Side-chain requirements of a nanobody directed at a ParE-like toxin domain

The surface covered by this nanobody (VHH) combines helices, strands and loops of its target, a bacterial ParE-like toxin domain-containing protein. The strands contribute mostly aliphatic and aromatic side chains, while the helices present charged ones, notably arginine.

Target sequence: MKSHATGRFWSRYRALPPPVQAQALKQYRLWLRDPTHPSLHFKPVGCLWSVRVTRSVRALGVRDGETMVWFWIGSHDEYERIIKE

Starting nanobody: QVQLVESGGGLVQPGGSLRLSCAASGFTVSKNIMTWVRQAPGKGPEWIATIYKGGLLDYDDSTKGRFTISRDNAKNTLYLQMTSLKPEDTALYYCAKLSPSDLINDRLEYPYRGPGTQVTVSS

Predicted structure:
Amino acid sequence: MKSHATGRFWSRYRALPPPVQAQALKQYRLWLRDPTHPSLHFKPVGCLWSVRVTRSVRALGVRDGETMVWFWIGSHDEYERIIKE
Amino acid sequence: QVQLVESGGGLVQPGGSLRLSCAASGFTVSKNIMTWVRQAPGKGPEWIATIYKGGLLDYDDSTKGRFTISRDNAKNTLYLQMTSLKPEDTALYYCAKLSPSDLINDRLEYPYRGPGTQVTVSS
């Protein structure tokens, strides 16, 4: 599966604390190798896809054919308010 | 049929305020992801803010703190409250209803948007 991230994703990424940025890159590299790795918690949430970056940070993507496009990264509390129905 | 109609634009002096409205029909605003976008003449579209179904507000950095997105479920209407307006805020402002594929659309070209309302900030 191919991967891409939007400009808005990178803007949010750059606003994160440096340790969280490093963990996000680590989780991204792990996702490229093995998206089923348990630490990723990679799962569908409605029409979106979710991964765990840290205990308190999540990332969201949209599947566009064979490509996962990451559009959002942020706190778990904010994530809950995006995915809430 | 999905319809969005913006209003509340106009001419305002620098430092002034405006509240834009986006009246929706054919769908429920609170059950959808809603967005404001602006476009100045000769420029590409610029994302302003998004409100998600669960109420999360997300803003572009350039207008954060000056612009506030909100919705009124009883009136099925989306709002953009703008304060401390600057000449560089001069643009056509429009709202849009986003699908999941629209969330990753970096061109900001949305099939379900209104015709827009003009905001002009000038001395």

Numbering is sequential along each chain and follows no antibody scheme. Initially, the binder's CDR2 meets target R8, R12, F71, W72, E78, R81 and I82, its CDR3 covers target T6, C47, V62, D64, V69 and F71, and its framework residue W47 rests against target R8. All structures are predicted, and all effects on binding are computed from them rather than measured.

1. With D106E in CDR3, the binder is predicted to outperform the starting design by a wide margin. The aspartate only lies against target T6. Glutamate keeps that contact and adds hydrogen bonds to target H4 and the backbone of G7, although binder L56 loses contact with target W72. The charge is unchanged, so the gain probably comes from the reach of the extra methylene. D106E is carried forward.

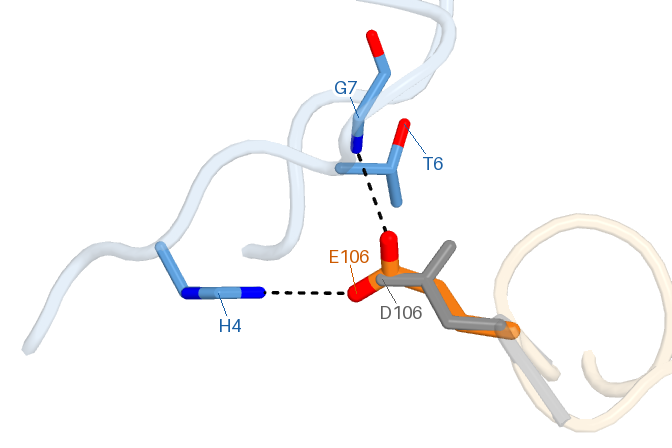
D106E beside target H4, T6 and G7, with the old side chain in gray, the new one in orange and target residues in blue. Each close-up shows one of several predicted models, with close polar atoms joined by dashes; the text follows the consensus of the predictions, so the two can differ.

2. G54Y in CDR2, compared with the best design so far, is predicted to reduce affinity sharply. The glycine backbone forms a hydrogen bond with the backbone of target R81, whereas the tyrosine variant cannot be placed reliably on the target. So close an approach of the main chains may leave no room for a side chain.

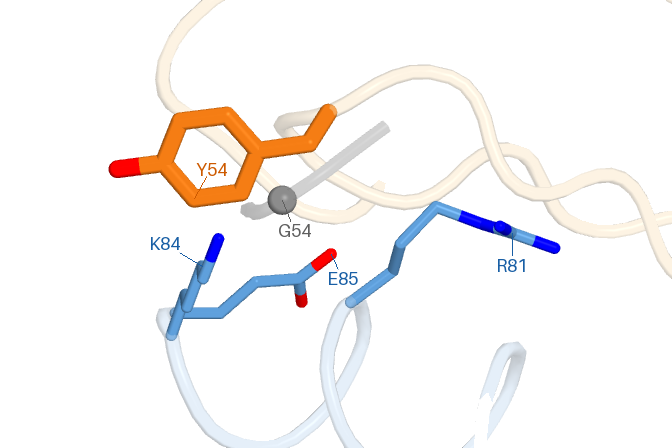
G54Y with target R81, K84 and E85.

3. The computed binding outlook for P100I in CDR3 is strongly negative. Proline rests on target C47, while isoleucine meets target V62, D64 and V69 in a shifted pose. Binder Y52 trades target I82 for F71, binder L56 trades target E78 for L48, and binder K53 reaches target C47. The hydrogen bond from binder G54 to target R81 disappears, and the new packing apparently cannot compensate for the displacement of CDR2.

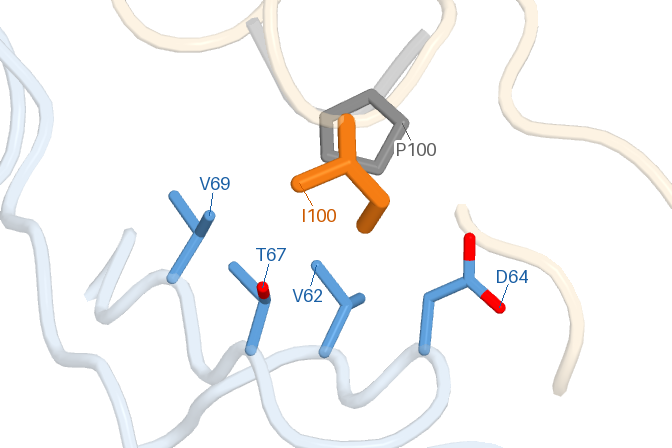
P100I with target V62, D64, T67 and V69, the old binder superposed on the new pose.

4. With G54W in CDR2, the binder is expected to fall far below the best design so far. Glycine's backbone contact with target R81 gives way to an uncertain binding geometry. As with tyrosine, crowding is a plausible cause.

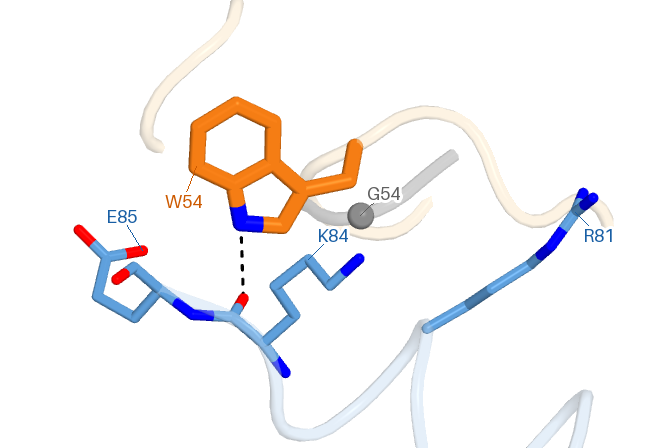
G54W with target R81, K84 and E85.

5. G54D is predicted to weaken binding greatly relative to the best design so far. Aspartate could in principle pair with target R81, whose backbone the binder's glycine engages, yet no dependable complex emerges. The difficulty therefore seems to extend beyond aromatic bulk.

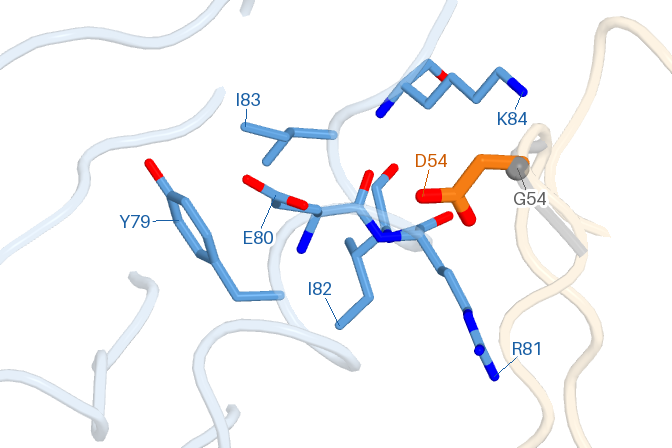
G54D, overlaid on the earlier design's pose, with target Y79 through K84.

6. For G54N, the predicted effect on binding is highly unfavorable. Asparagine resembles aspartate without the charge, but it too leaves the binder's position unresolved. The common factor is the loss of glycine, whose small size or backbone freedom probably permits the hydrogen bond to target R81.

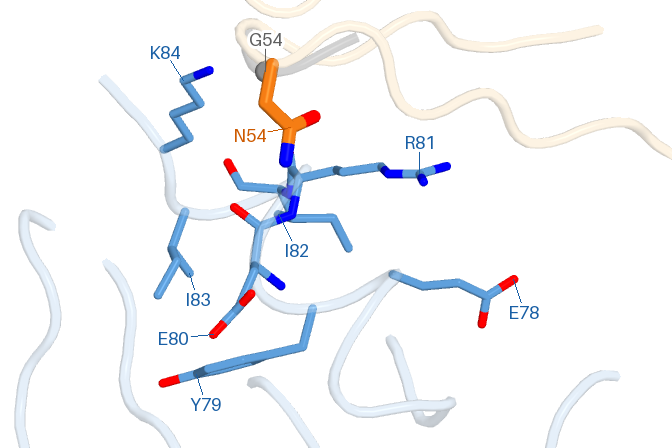
G54N, overlaid on the earlier design's pose, with target E78 through K84.

7. With I104V in CDR3, the binder roughly matches the best design so far in predicted binding. Valine retains isoleucine's contacts with target T6, V62, V69 and F71, losing only D64. This suggests that the largely nonpolar packing matters more than touching the aspartate. With no clear gain, I104 stays.

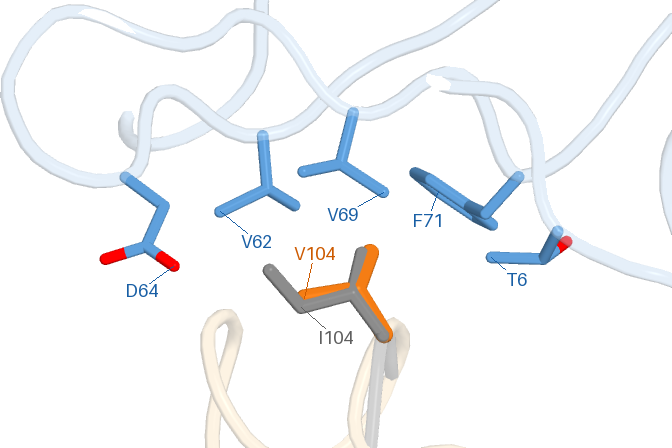
I104V with target T6, V62, D64, V69 and F71.

8. L103V in CDR3 is predicted to lower affinity far below that of the best design so far. Leucine lies against the ring of target F71, but the valine variant has no well-defined placement. Valine is also hydrophobic, yet it is shorter and branches nearer the backbone, so it may fail to reach the ring.

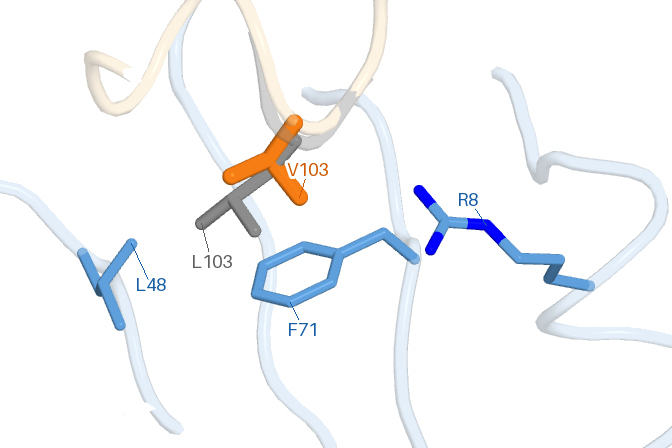
L103V with target R8, L48 and F71.

9. The modelled binding outlook for L56W in CDR2 is very poor. Tryptophan keeps leucine's contacts with target E78, R81 and I82 and adds W72, so the contacts do not explain the loss. The large indole may fit awkwardly against the helix.

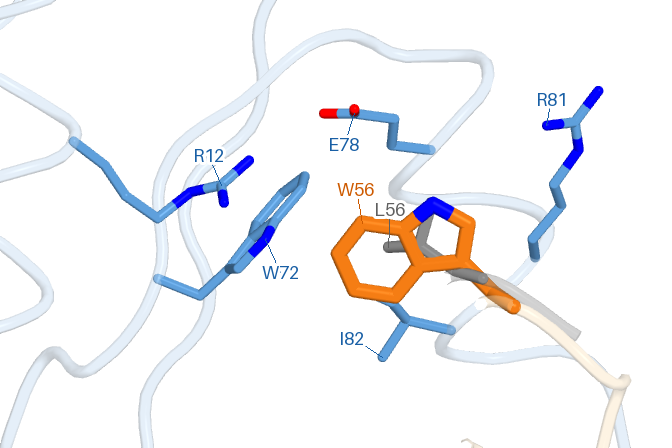
L56W with target R12, W72, E78, R81 and I82.

10. With L103K in CDR3, the binder is predicted to trail the best design so far by a large margin. Leucine's contact with target F71 is replaced by no trustworthy arrangement. Lysine has ample length, but burying its charge against a nonpolar patch is probably costly.

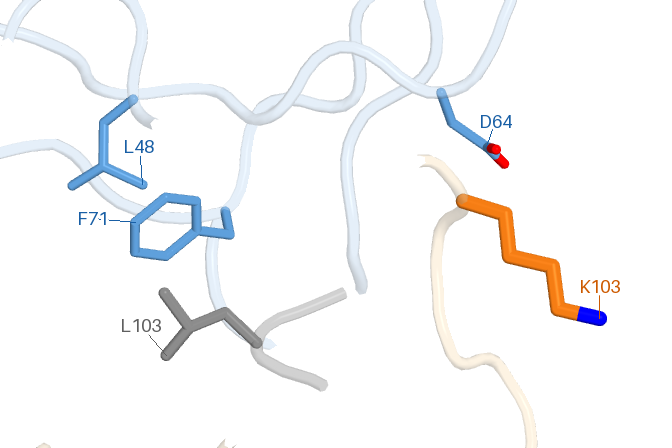
L103K, overlaid on the earlier design's pose, with target L48, D64 and F71.

11. D58E in CDR2, compared with the best design so far, is predicted to enhance affinity greatly. Aspartate forms salt bridges with target R8 and R12. Glutamate gives up the R8 bridge, but it keeps the R12 bridge, lies against that arginine and forms a hydrogen bond with target W72. The longer side chain appears to position the same charge more favorably. D58E is carried forward alongside D106E.

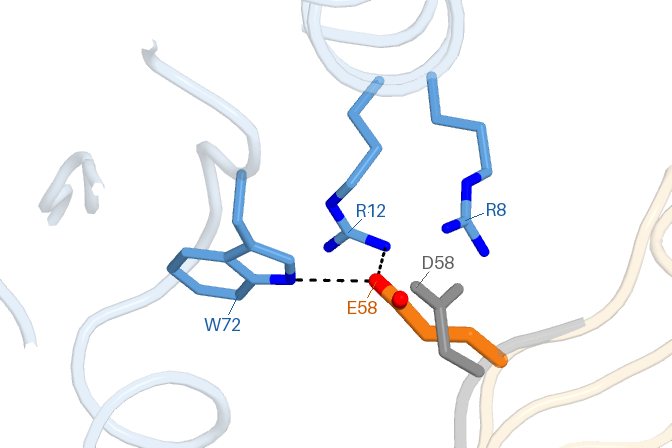
D58E with target R8, R12 and W72.

12. For Y52R in CDR2, the expected effect on binding is strongly negative. In the best design so far, tyrosine sits against target I82, whereas the arginine variant finds no convincing position. A flexible cation is probably a poor substitute for a ring beside this hydrophobic residue.

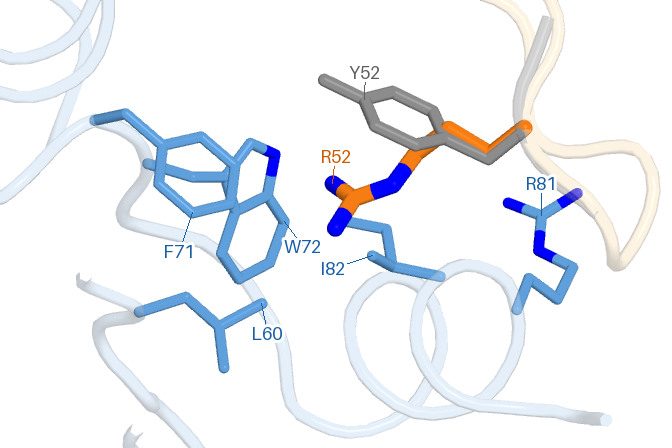
Y52R, overlaid on the earlier design's pose, with target L60, F71, W72, R81 and I82.

13. With L103F in CDR3, the binder is predicted to fare much worse than the best design so far. Phenylalanine might stack on target F71, which leucine contacts, but the modelled complex is unreliable. Together with valine and lysine, this implies that the position depends on shape as well as hydrophobicity.

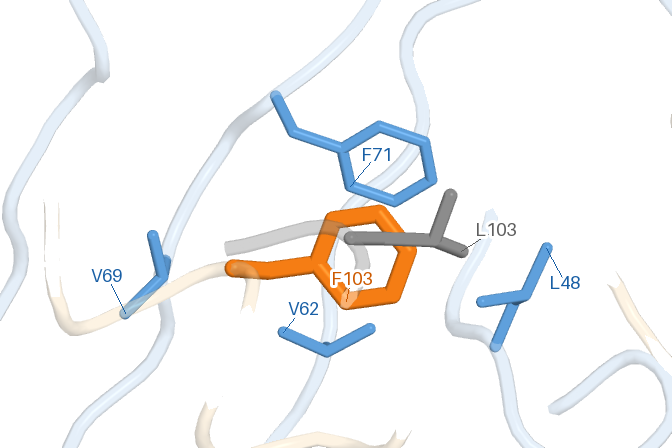
L103F with target L48, V62, V69 and F71.

14. P100I, now made in the design containing D58E, is again predicted to reduce affinity severely. Proline contacts target C47, and this time the isoleucine variant has no settled orientation. A loss in both backgrounds suggests that proline's ring holds CDR3 in a suitable conformation.

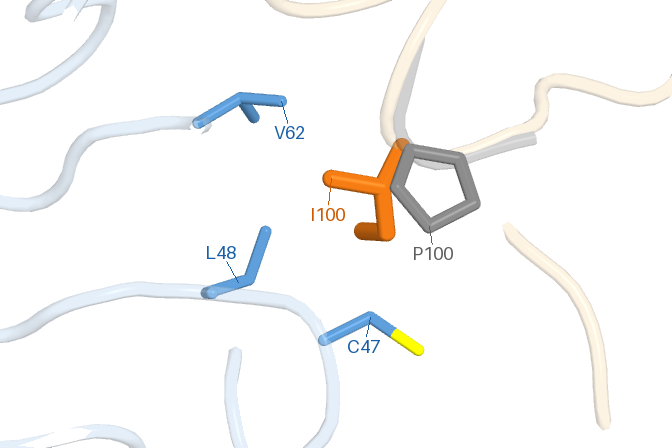
P100I, overlaid on the earlier design's pose, with target C47, L48 and V62.

15. The computed binding outlook for K53Y in CDR2 is far worse than for the best design so far. Lysine only grazes target R81, K84 and E85, while tyrosine settles against target C47, L48 and V62 as the binder moves. Binder I33 gains target V62, and binder Y52 and L56 gain target F71 while losing I82 and E78, respectively. The hydrogen bond between binder G54 and target R81 also breaks. As in design 3, new packing seems not to repay the loss of helix contacts.

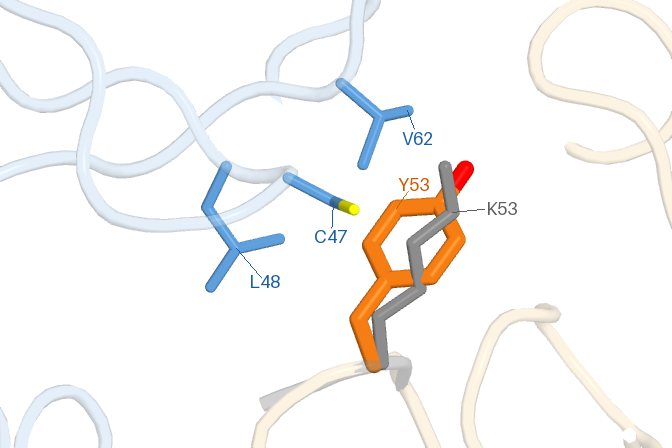
K53Y with target C47, L48 and V62, the old binder superposed on the new pose.

16. With Y52G in CDR2, the binder is expected to fall far short of the best design so far. The side chain that meets target I82 is removed, and the binding mode becomes uncertain. Since arginine also fares poorly here, the tyrosine ring probably supplies packing that neither replacement offers.

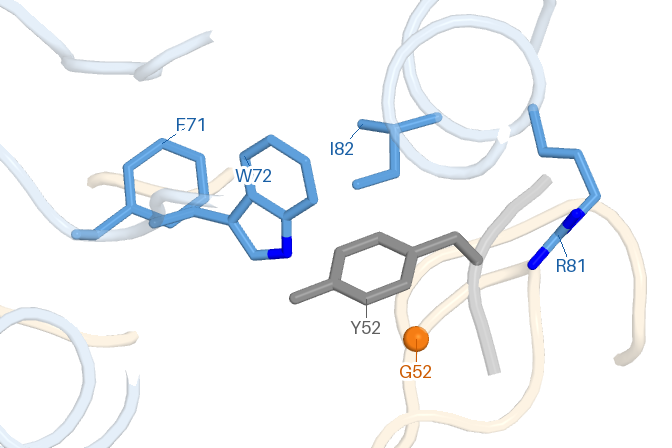
Y52G with target F71, W72, R81 and I82.

The best design overall is design 11, which combines D58E with D106E. Its interface is modelled with confidence, and it is predicted to bind far better than the starting nanobody.

Final nanobody: QVQLVESGGGLVQPGGSLRLSCAASGFTVSKNIMTWVRQAPGKGPEWIATIYKGGLLEYDDSTKGRFTISRDNAKNTLYLQMTSLKPEDTALYYCAKLSPSDLINERLEYPYRGPGTQVTVSS

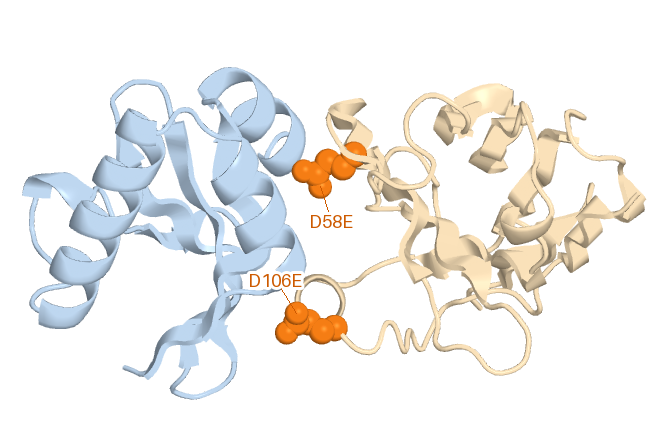
The final complex, with the target in pale blue, the binder in pale orange and the side chains introduced by D58E and D106E as orange spheres.

The predictions favor acidic side chains with sufficient reach: glutamate at binder position 58 for target R12 and W72, and at 106 for target H4 and the G7 backbone. Over the target's strands they favor aliphatic packing, with leucine at binder position 103 against target F71 and either isoleucine or valine at 104. Nearby, binder P100 covers target C47. Along the target helix bearing E78, R81 and I82, the preferred binder residues are tyrosine at 52, leucine at 56 and glycine at 54, which makes the backbone hydrogen bond. Binder W47 remains against target R8, although its contribution is untested. The predictions argue against adding a side chain at 54, enlarging 56, removing the ring at 52 or changing the shape or charge of 103. They also disfavor mutations such as K53Y and P100I, which can gain hydrophobic contacts at the cost of CDR2's hold on that helix.